# Nanobody design review: a RelE/ParE family toxin

The target was a type II toxin-antitoxin system RelE/ParE family toxin from the Terrabacteria group.

Target sequence: MPNFCVEFYETPQGTFPAEEFIDEQDSKMQAKLYRLIELLEIKGSELREPYSKALRDGIFELRAQQGGDRARVLYFFVVGRRVILTNGFIKKTPKTPLSEIETARRARDAFMQNEVK

Starting nanobody, numbered sequentially: EVQLVESGGGLVQPGGSLRLSCAASGFLFIYRGMSWVRQAPGKGLEWVSYIEPKTGDTNYADSVKGRFTISRDNSKNTLYLQMNSLRAEDTASYYCARHRLSGNSINVWGQGTLVTVSS

The predicted pose of the binder on its target:
Amino acid sequence: MPNFCVEFYETPQGTFPAEEFIDEQDSKMQAKLYRLIELLEIKGSELREPYSKALRDGIFELRAQQGGDRARVLYFFVVGRRVILTNGFIKKTPKTPLSEIETARRARDAFMQNEVK
Amino acid sequence: EVQLVESGGGLVQPGGSLRLSCAASGFLFIYRGMSWVRQAPGKGLEWVSYIEPKTGDTNYADSVKGRFTISRDNSKNTLYLQMNSLRAEDTASYYCARHRLSGNSINVWGQGTLVTVSS
């Protein structure tokens, strides 16, 4: 039984970057990413390496590898056992680029602003 | 590329039956909620039926309950709509539609298949 609800962030322009990233991947990578999302629904904050890693400022990453590509999907937690997926990318460097983390932080800030309303 | 392709439309007499198919490709079908939506000539879109990912739980518009059955075959990446006891008011283009992972909105549409119910 899922313990957390996983949601996809919608930008003010009406796009869904994390969902779009998944749609861009081949079927094998999509399968791995969906399996990770299922684990996140079950485990939530208990999900650990190798499936997830905490980055900084409350931003976390789901971690998948397929065919030499290292896919990452960033996320954050919201009160009420909710998890919001923000953006995804193929990792080209040993460390997650700061720009991707900043994108996730901006998405969280925008998301939280709309929650207050 | 994400695609939905409908087939099975045609001309049928009132009281007849048709089975629509929708072939899905470019995404993991089992993870996606799917709908049939129809548009009668000159009218707006009317949601017809929905089937949940994985569980296969279904919902229907009141106008089609008891006559239409939505189903899916995840091994074939195919969505179906069995339409029985067809009426003139069922005449429409029928669209296969994929729901977003969050919320209830639709983000992928097929091209549609025309069903004409006429004597």
């Amino acid at each position: 039984m899922p313990n957390f609800c996983v949601e996809f962030y919608e930008t003010p322009q009406g796009t869904f970057p994390a969902e779009e990233f998944i749609d861009e991947q081949d079927s094998k990578m999509q399968a791995k990413l969906y399996r990770l999302i299922e684990l996140l629904e079950i485990k939530g904050s208990e999900l650990r390496e190798p499936y997830s890693k905490a980055l900084r400022d409350g931003i976390f990453e789901l971690r998948a590898q397929q065919g030499g590509d290292r896919a990452r999907v960033l996320y954050f937690f919201v009160v009420g056992r909710r998890v919001i997926l923000t953006n995804g990318f193929i990792k080209k460097t040993p460390k997650t680029p700061l720009s991707e983390i900043e994108t996730a932080r901006r998405a969280r800030d925008a998301f939280m602003q709309n929650e207050v309303k | 590329e994400v695609q939905l392709v409908e087939s099975g439309g045609g001309l049928v007499q009132p009281g007849g039956s048709l089975r629509l198919s929708c072939a899905a490709s470019g995404f993991l079908f089992i993870y996606r909620g799917m709908s049939w939506v129809r548009q009668a000539p000159g009218k707006g879109l009317e949601w017809v039926s929905y089937i949940e990912p994985k569980t296969g739980d279904t919902n229907y518009a009141d106008s089609v309950k008891g006559r239409f059955t939505i189903s899916r075959d995840n091994s074939k990446n195919t969505l179906y709509l069995q339409m029985n006891s067809l009426r003139a008011e069922d005449t429409a283009s029928y669209y296969c539609a994929r729901h977003r992972l969050s919320g209830n909105s639709i983000n992928v549409w097929g091209q549609g298949t025309l069903v004409t119910v006429s004597s």

All structures and binding effects here were computed rather than measured, and may be mistaken.

## CDR1 and CDR3 around target F8, F16 and E19

Once G26A and R100H were made in round 1, the predicted interaction was greatly strengthened. In CDR3, R100 had rested against target F16; histidine kept that contact while also packing against and hydrogen-bonding to target E19. In CDR1, position 26 lost its backbone hydrogen bond to target Q30. The histidine seemed the likelier source of the gain, though neither substitution was tested alone. This became the working design.

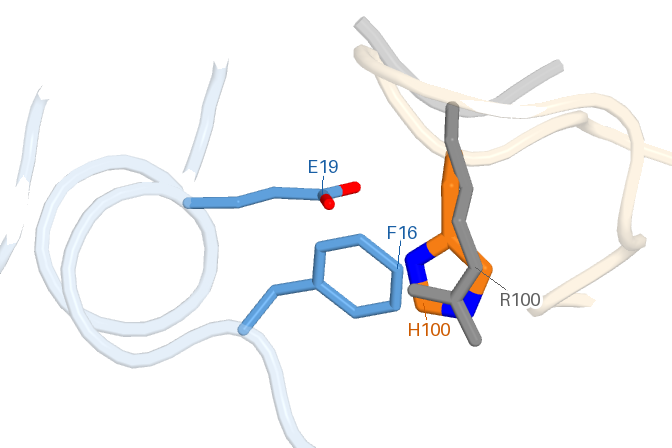
R100H beside target F16 and E19, with the old side chain gray, the new one orange and target residues blue. The close-ups each come from a single predicted structure, whose polar contacts are dashed; a bond that most other predictions lack is treated as absent in the text.

In round 2, Y31F, H100Y and L101N sharply reduced predicted binding. The variant could not be placed reliably, leaving its contacts unknown. Binder L101 had lain against target F8, E19 and Y34, a largely aromatic patch that probably suited a polar amide poorly.

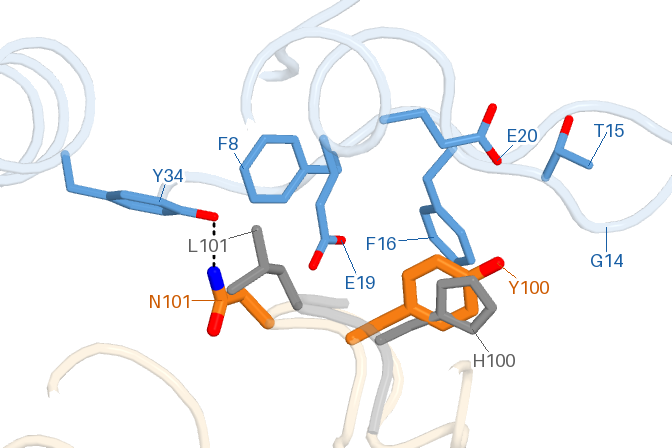
L101N and H100Y near target F8, F16, E19 and Y34.

Between the working design and round 3's L28A, L101F and S102G variant, the better predicted binder was the working design. F101 reached target I37, but A28 no longer touched target A31, and G102 gave up serine's packing and hydrogen bond with target F8. Those losses may have outweighed the new contacts.

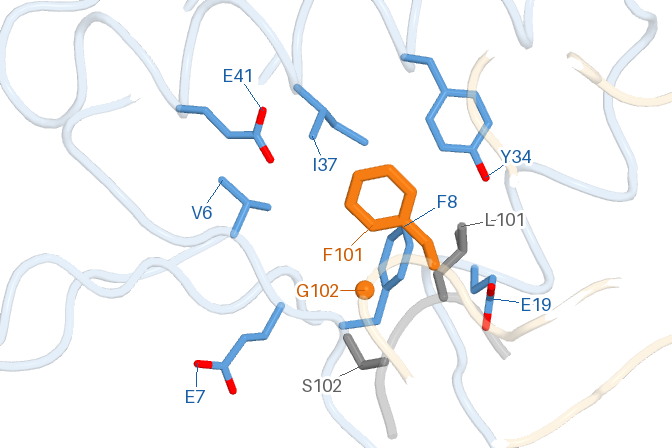
L101F and S102G near target F8, E19, Y34 and I37.

## CDR2, CDR3 and the target helix from Y34 to E41

With I30Y, K54R and N107S in round 4, modelled affinity climbed. In CDR2, K54 had held no steady contact in the working design, whereas arginine formed salt bridges with target E38 and E41, a plausible source of the gain. Position 30 stayed off the interface. S107 lost a hydrogen bond to target E19, while binder R98 gained a salt bridge there. All three substitutions were carried forward.

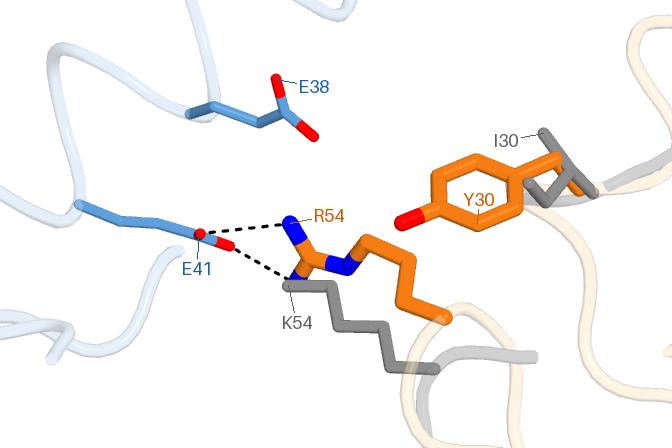
K54R and I30Y with target E38 and E41.

Round 5's Y31F, L101W and S107Y variant was expected to lose much of its affinity. F31 lacked the hydroxyl that had bonded to target E38, and binder R98 lost its bridge to target E19. New contacts from W101 to target I37 and from Y107 to target E19 and D23 apparently did not compensate.

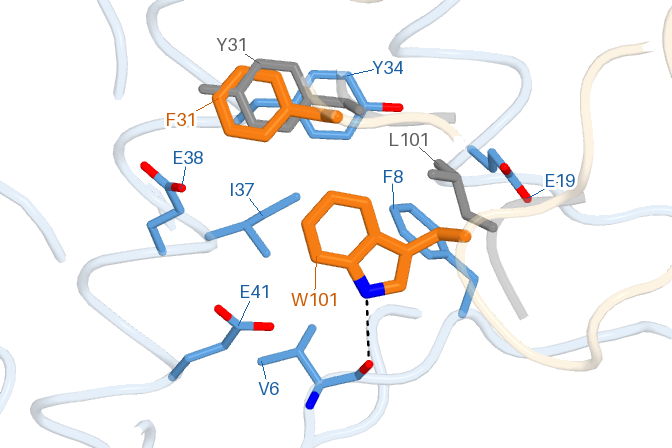
L101W and Y31F near target F8, Y34, I37 and E38.

Relative to the working design, F27W, L101E and S107N made a far poorer predicted binder in round 6. No dependable pose emerged. Glutamate at 101 would have put a negative charge beside target E19 and two aromatic rings, a likely penalty.

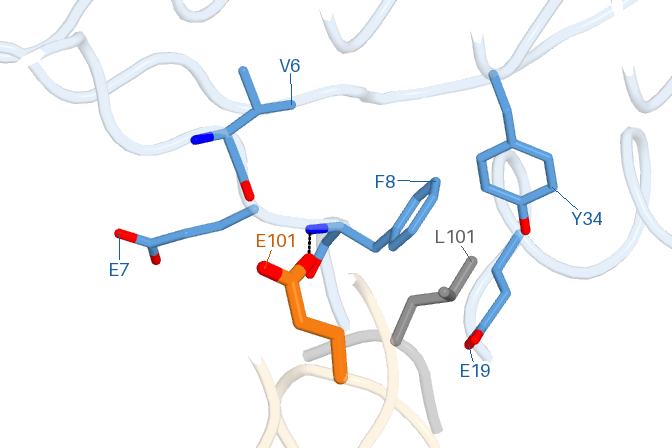
L101E near target F8, E19 and Y34.

## CDR1 and target D23, Q30 and A31

Once L28I, P53G and H100R were made in round 7, the computed interaction was badly undermined. I28 kept leucine's contacts with target Q30, A31 and Y34, and position 53 made no steady contact either way. R100 lost histidine's hold on target E19, the clearest suspect, although glycine might also have loosened CDR2.

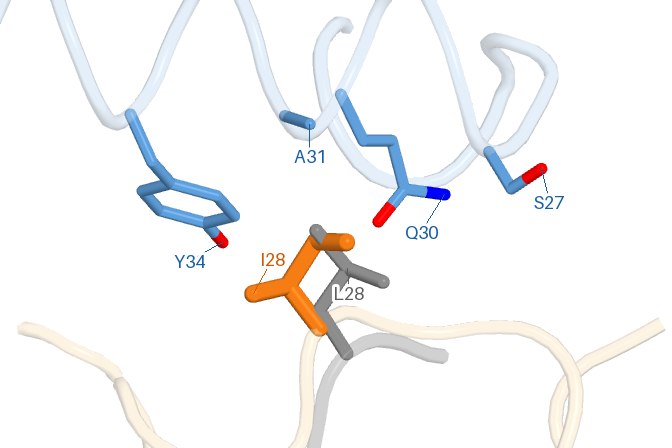
L28I beside target Q30, A31 and Y34.

In round 8, A26G, L28I and F29L boosted predicted binding. G26 recovered the backbone hydrogen bond to target Q30, perhaps through glycine's flexibility, and framework V2 again met target D23. I28 touched target Q30 and A31 but not Y34, while position 29 remained off the interface. This variant became the working design.

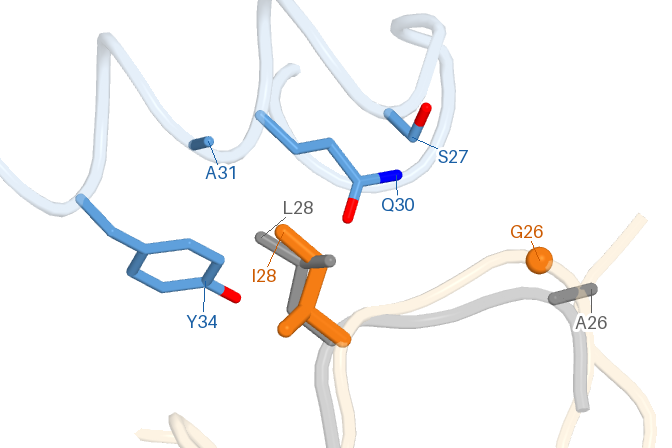
L28I and A26G near target S27, Q30, A31 and Y34.

Between the working design and round 9's G26T, R32G and L101F variant, predictions favored the working design by far. Removing R32 erased salt bridges to target E19 and D23, probably a major cost. T26 also lost the bond to target Q30, and F101 lost leucine's packing against target E19 and Y34.

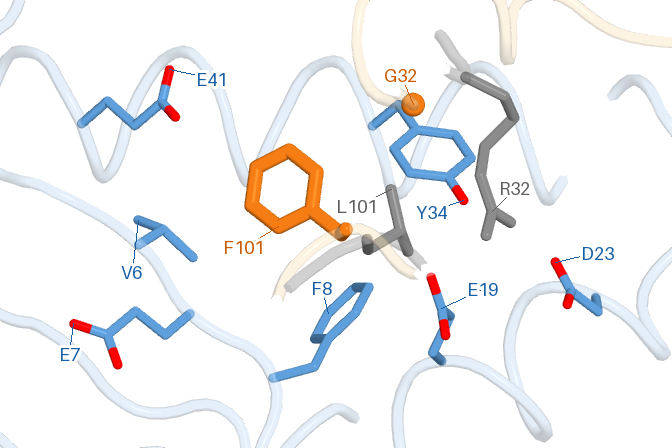
L101F and R32G near target F8, E19, D23 and Y34.

## The target's F8 strand and its E19 and D23 pair

With H100R and S102V in round 10, modelled affinity fell steeply. R100 formed a salt bridge with target E19 but no longer packed against it. V102 touched target E7 and F8 but had no hydroxyl for the F8 backbone. Fit and hydrogen bonding may have mattered more here than added charge.

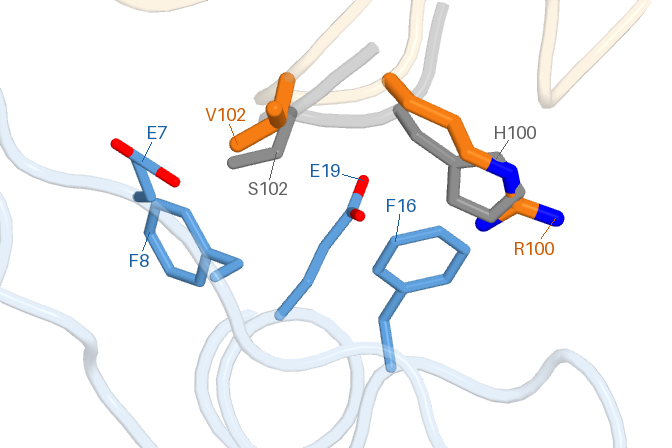
H100R and S102V beside target E7, F8, F16 and E19.

The F27N, Y31A and R32Y variant of round 11 was predicted to lose affinity heavily. Its placement was uncertain, but it had shed the ring that met target Y34 and the charge that paired with target E19 and D23.

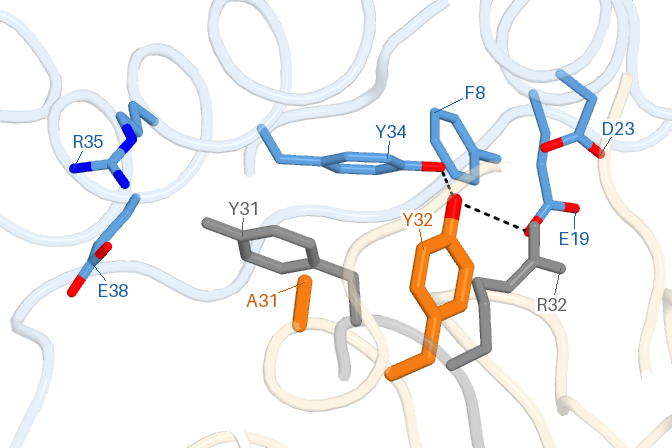
R32Y and Y31A near target E19, D23 and Y34.

Compared with the working design, G26Q and R32I gave a poorer predicted binder in round 12. I32 only grazed target Y34, and both of arginine's salt bridges vanished. Q26 kept the bond to target Q30 and added others to the backbone of target D23 and Q25, possibly cushioning the loss.

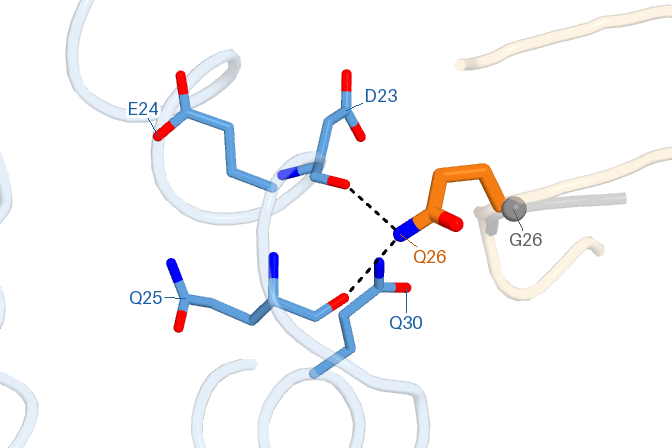
G26Q beside target D23, Q25 and Q30.

Once H99N and L101F were made in round 13, the modelled interaction was weakened. Position 99 only brushed target E19 before and after. F101 still met target F8 and Y34, but target E19 lost its packing with binder positions 100 and 101 and its bridge to R98, suggesting that CDR3 sat less snugly.

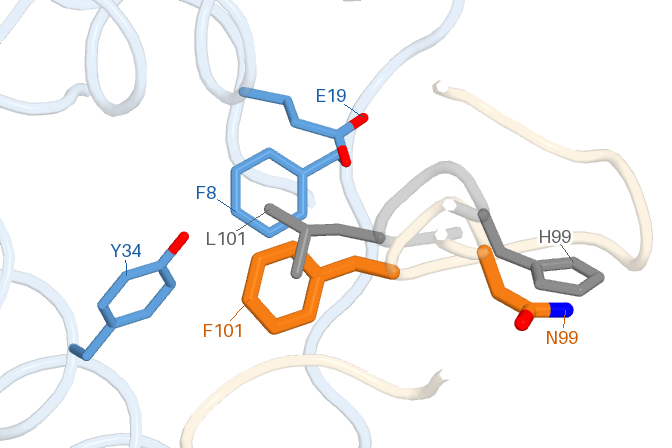
L101F and H99N near target F8, E19 and Y34.

## The target's helical face from Q30 to E41

In round 14, Y31F, R54L and S107N greatly reduced computed binding. F31 stayed against target Y34 and reached R35, and N107 regained a hydrogen bond to target E19. The likelier cost was uncharged L54, which abandoned target E38 and E41.

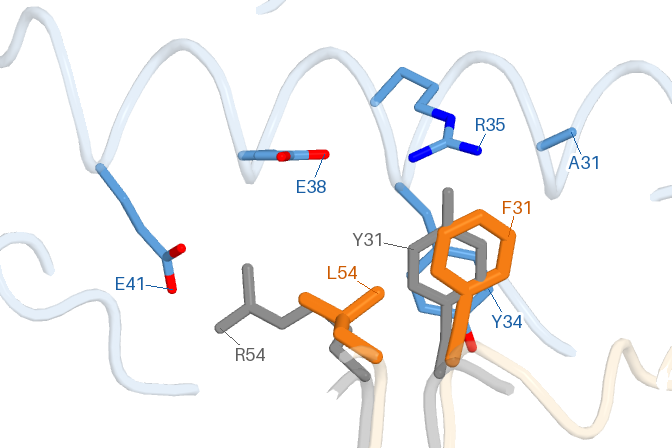
Y31F and R54L near target Y34, R35, E38 and E41.

Of the working design and round 15's G26P, I28E and L101T variant, the former was much the better predicted binder. P26 traded the bond to target Q30 for contact with target S27, E28 scarcely reached target A31, and T101 held target F8 but not E19 or Y34. Lost nonpolar packing plausibly contributed.

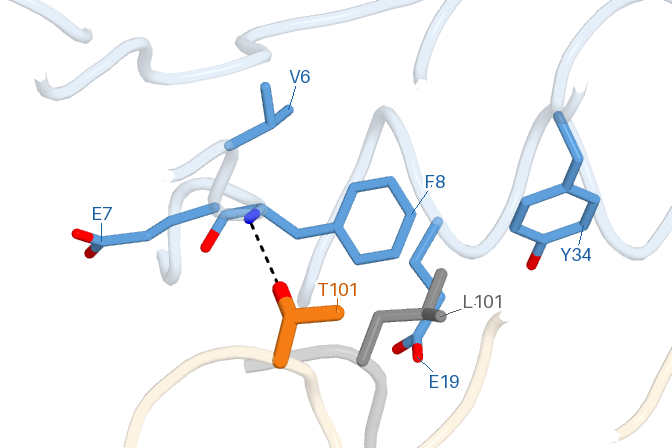
L101T near target F8, E19 and Y34.

With Y31L, R32V and H99M in round 16, expected affinity dropped sharply. L31 and V32 both lay against target Y34, while M99 remained marginal. That packing apparently could not replace the salt bridges lost from R32 to target E19 and D23 and from R54 to target E41.

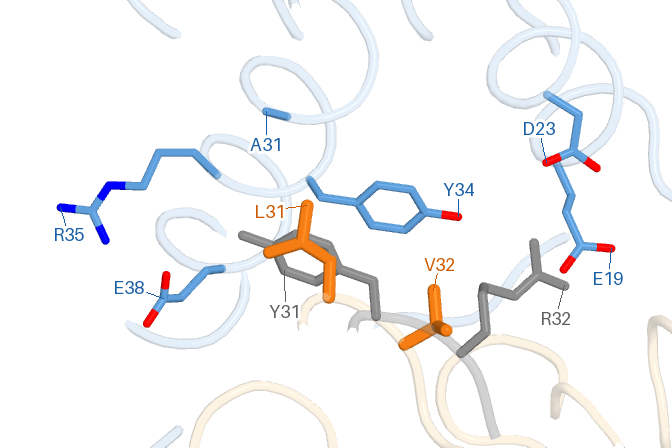
Y31L and R32V near target E19, D23, A31 and Y34.

Round 17's Y31A, R54I and S107R variant was expected to lose a great deal of affinity. No trustworthy complex was obtained, so the cause could only be inferred: it lacked both the ring facing target Y34 and the charge facing target E38 and E41.

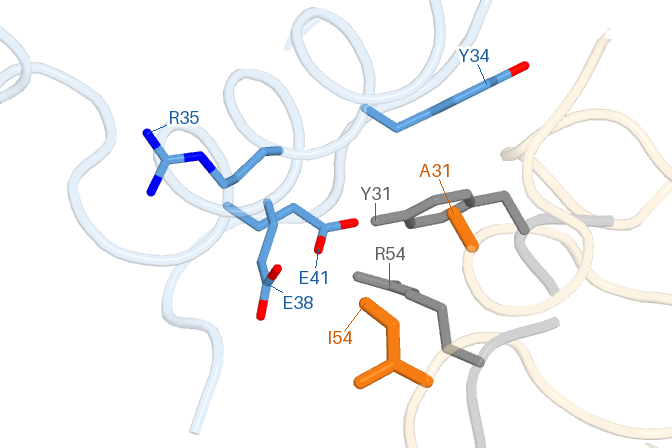
R54I and Y31A near target Y34, E38 and E41.

Relative to the working design, I28T, R54K and S102V made a much poorer predicted binder in round 18. K54 kept both salt bridges, which pointed to the other substitutions. T28 let go of target Q30 and A31, and V102 left target F8 for C5 and E7, while binder L101 lost its packing against target E19 and Y34.

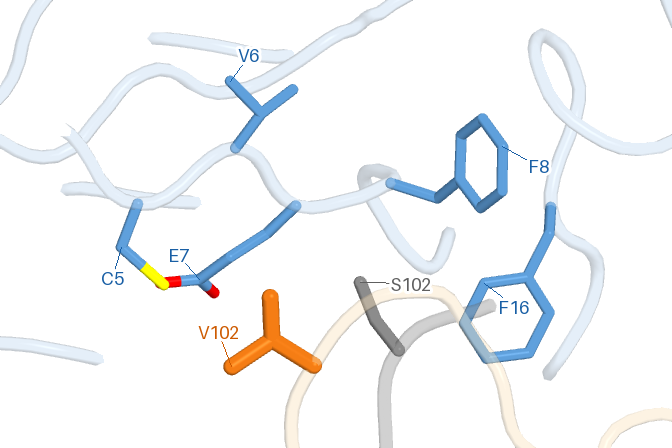
S102V near target C5, E7 and F8.

Once F27N, Y31W and H100K were made in round 19, the predicted interaction was severely undermined. The pose was too uncertain for contacts to explain why. Tryptophan may have crowded target Y34, or lysine may have failed to reproduce histidine's fit at target F16 and E19.

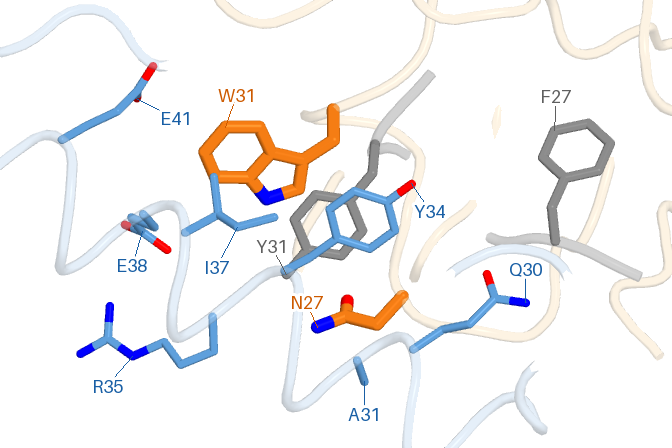
Y31W and F27N near target Q30, Y34 and E38.

## The whole interface

The best design came from round 8 and was predicted to bind far better than the start. It carried L28I, F29L, I30Y, K54R, R100H and N107S, with position 26 back at glycine.

Final sequence: EVQLVESGGGLVQPGGSLRLSCAASGFILYYRGMSWVRQAPGKGLEWVSYIEPRTGDTNYADSVKGRFTISRDNSKNTLYLQMNSLRAEDTASYYCARHHLSGNSISVWGQGTLVTVSS

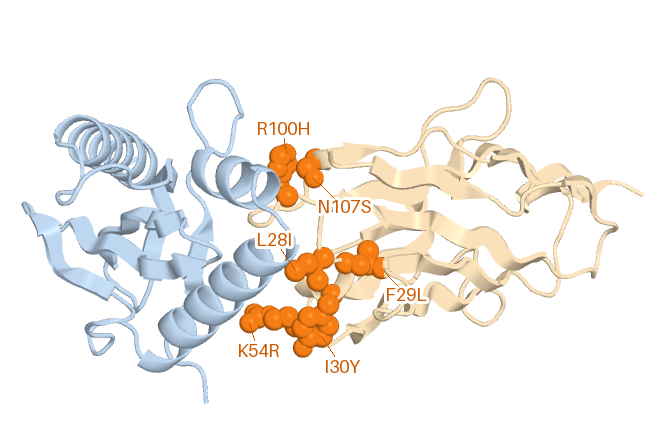
The final complex, with the target pale blue, the binder pale orange and side chains that differ from the start as orange spheres.

The predictions favored positive charge against two acidic patches: binder R32 and R98 at target E19 and D23, and R54 at target E38 and E41, where lysine could also form the bridges. In CDR3 they favored histidine at 100 against target F16 and E19, leucine at 101 across target F8, E19 and Y34, and a serine hydroxyl at 102 for the target's F8 backbone. In CDR1 they favored G26 bonded to target Q30, a branched nonpolar residue at 28 against target Q30 and A31, and tyrosine at 31 against target Y34.

They disfavored variants that removed the charge at binder position 32 or 54, made 28 small or polar, or replaced Y31, H100, L101 or S102, even when a larger ring reached new target residues. Because every round combined substitutions, each of these preferences remained an inference.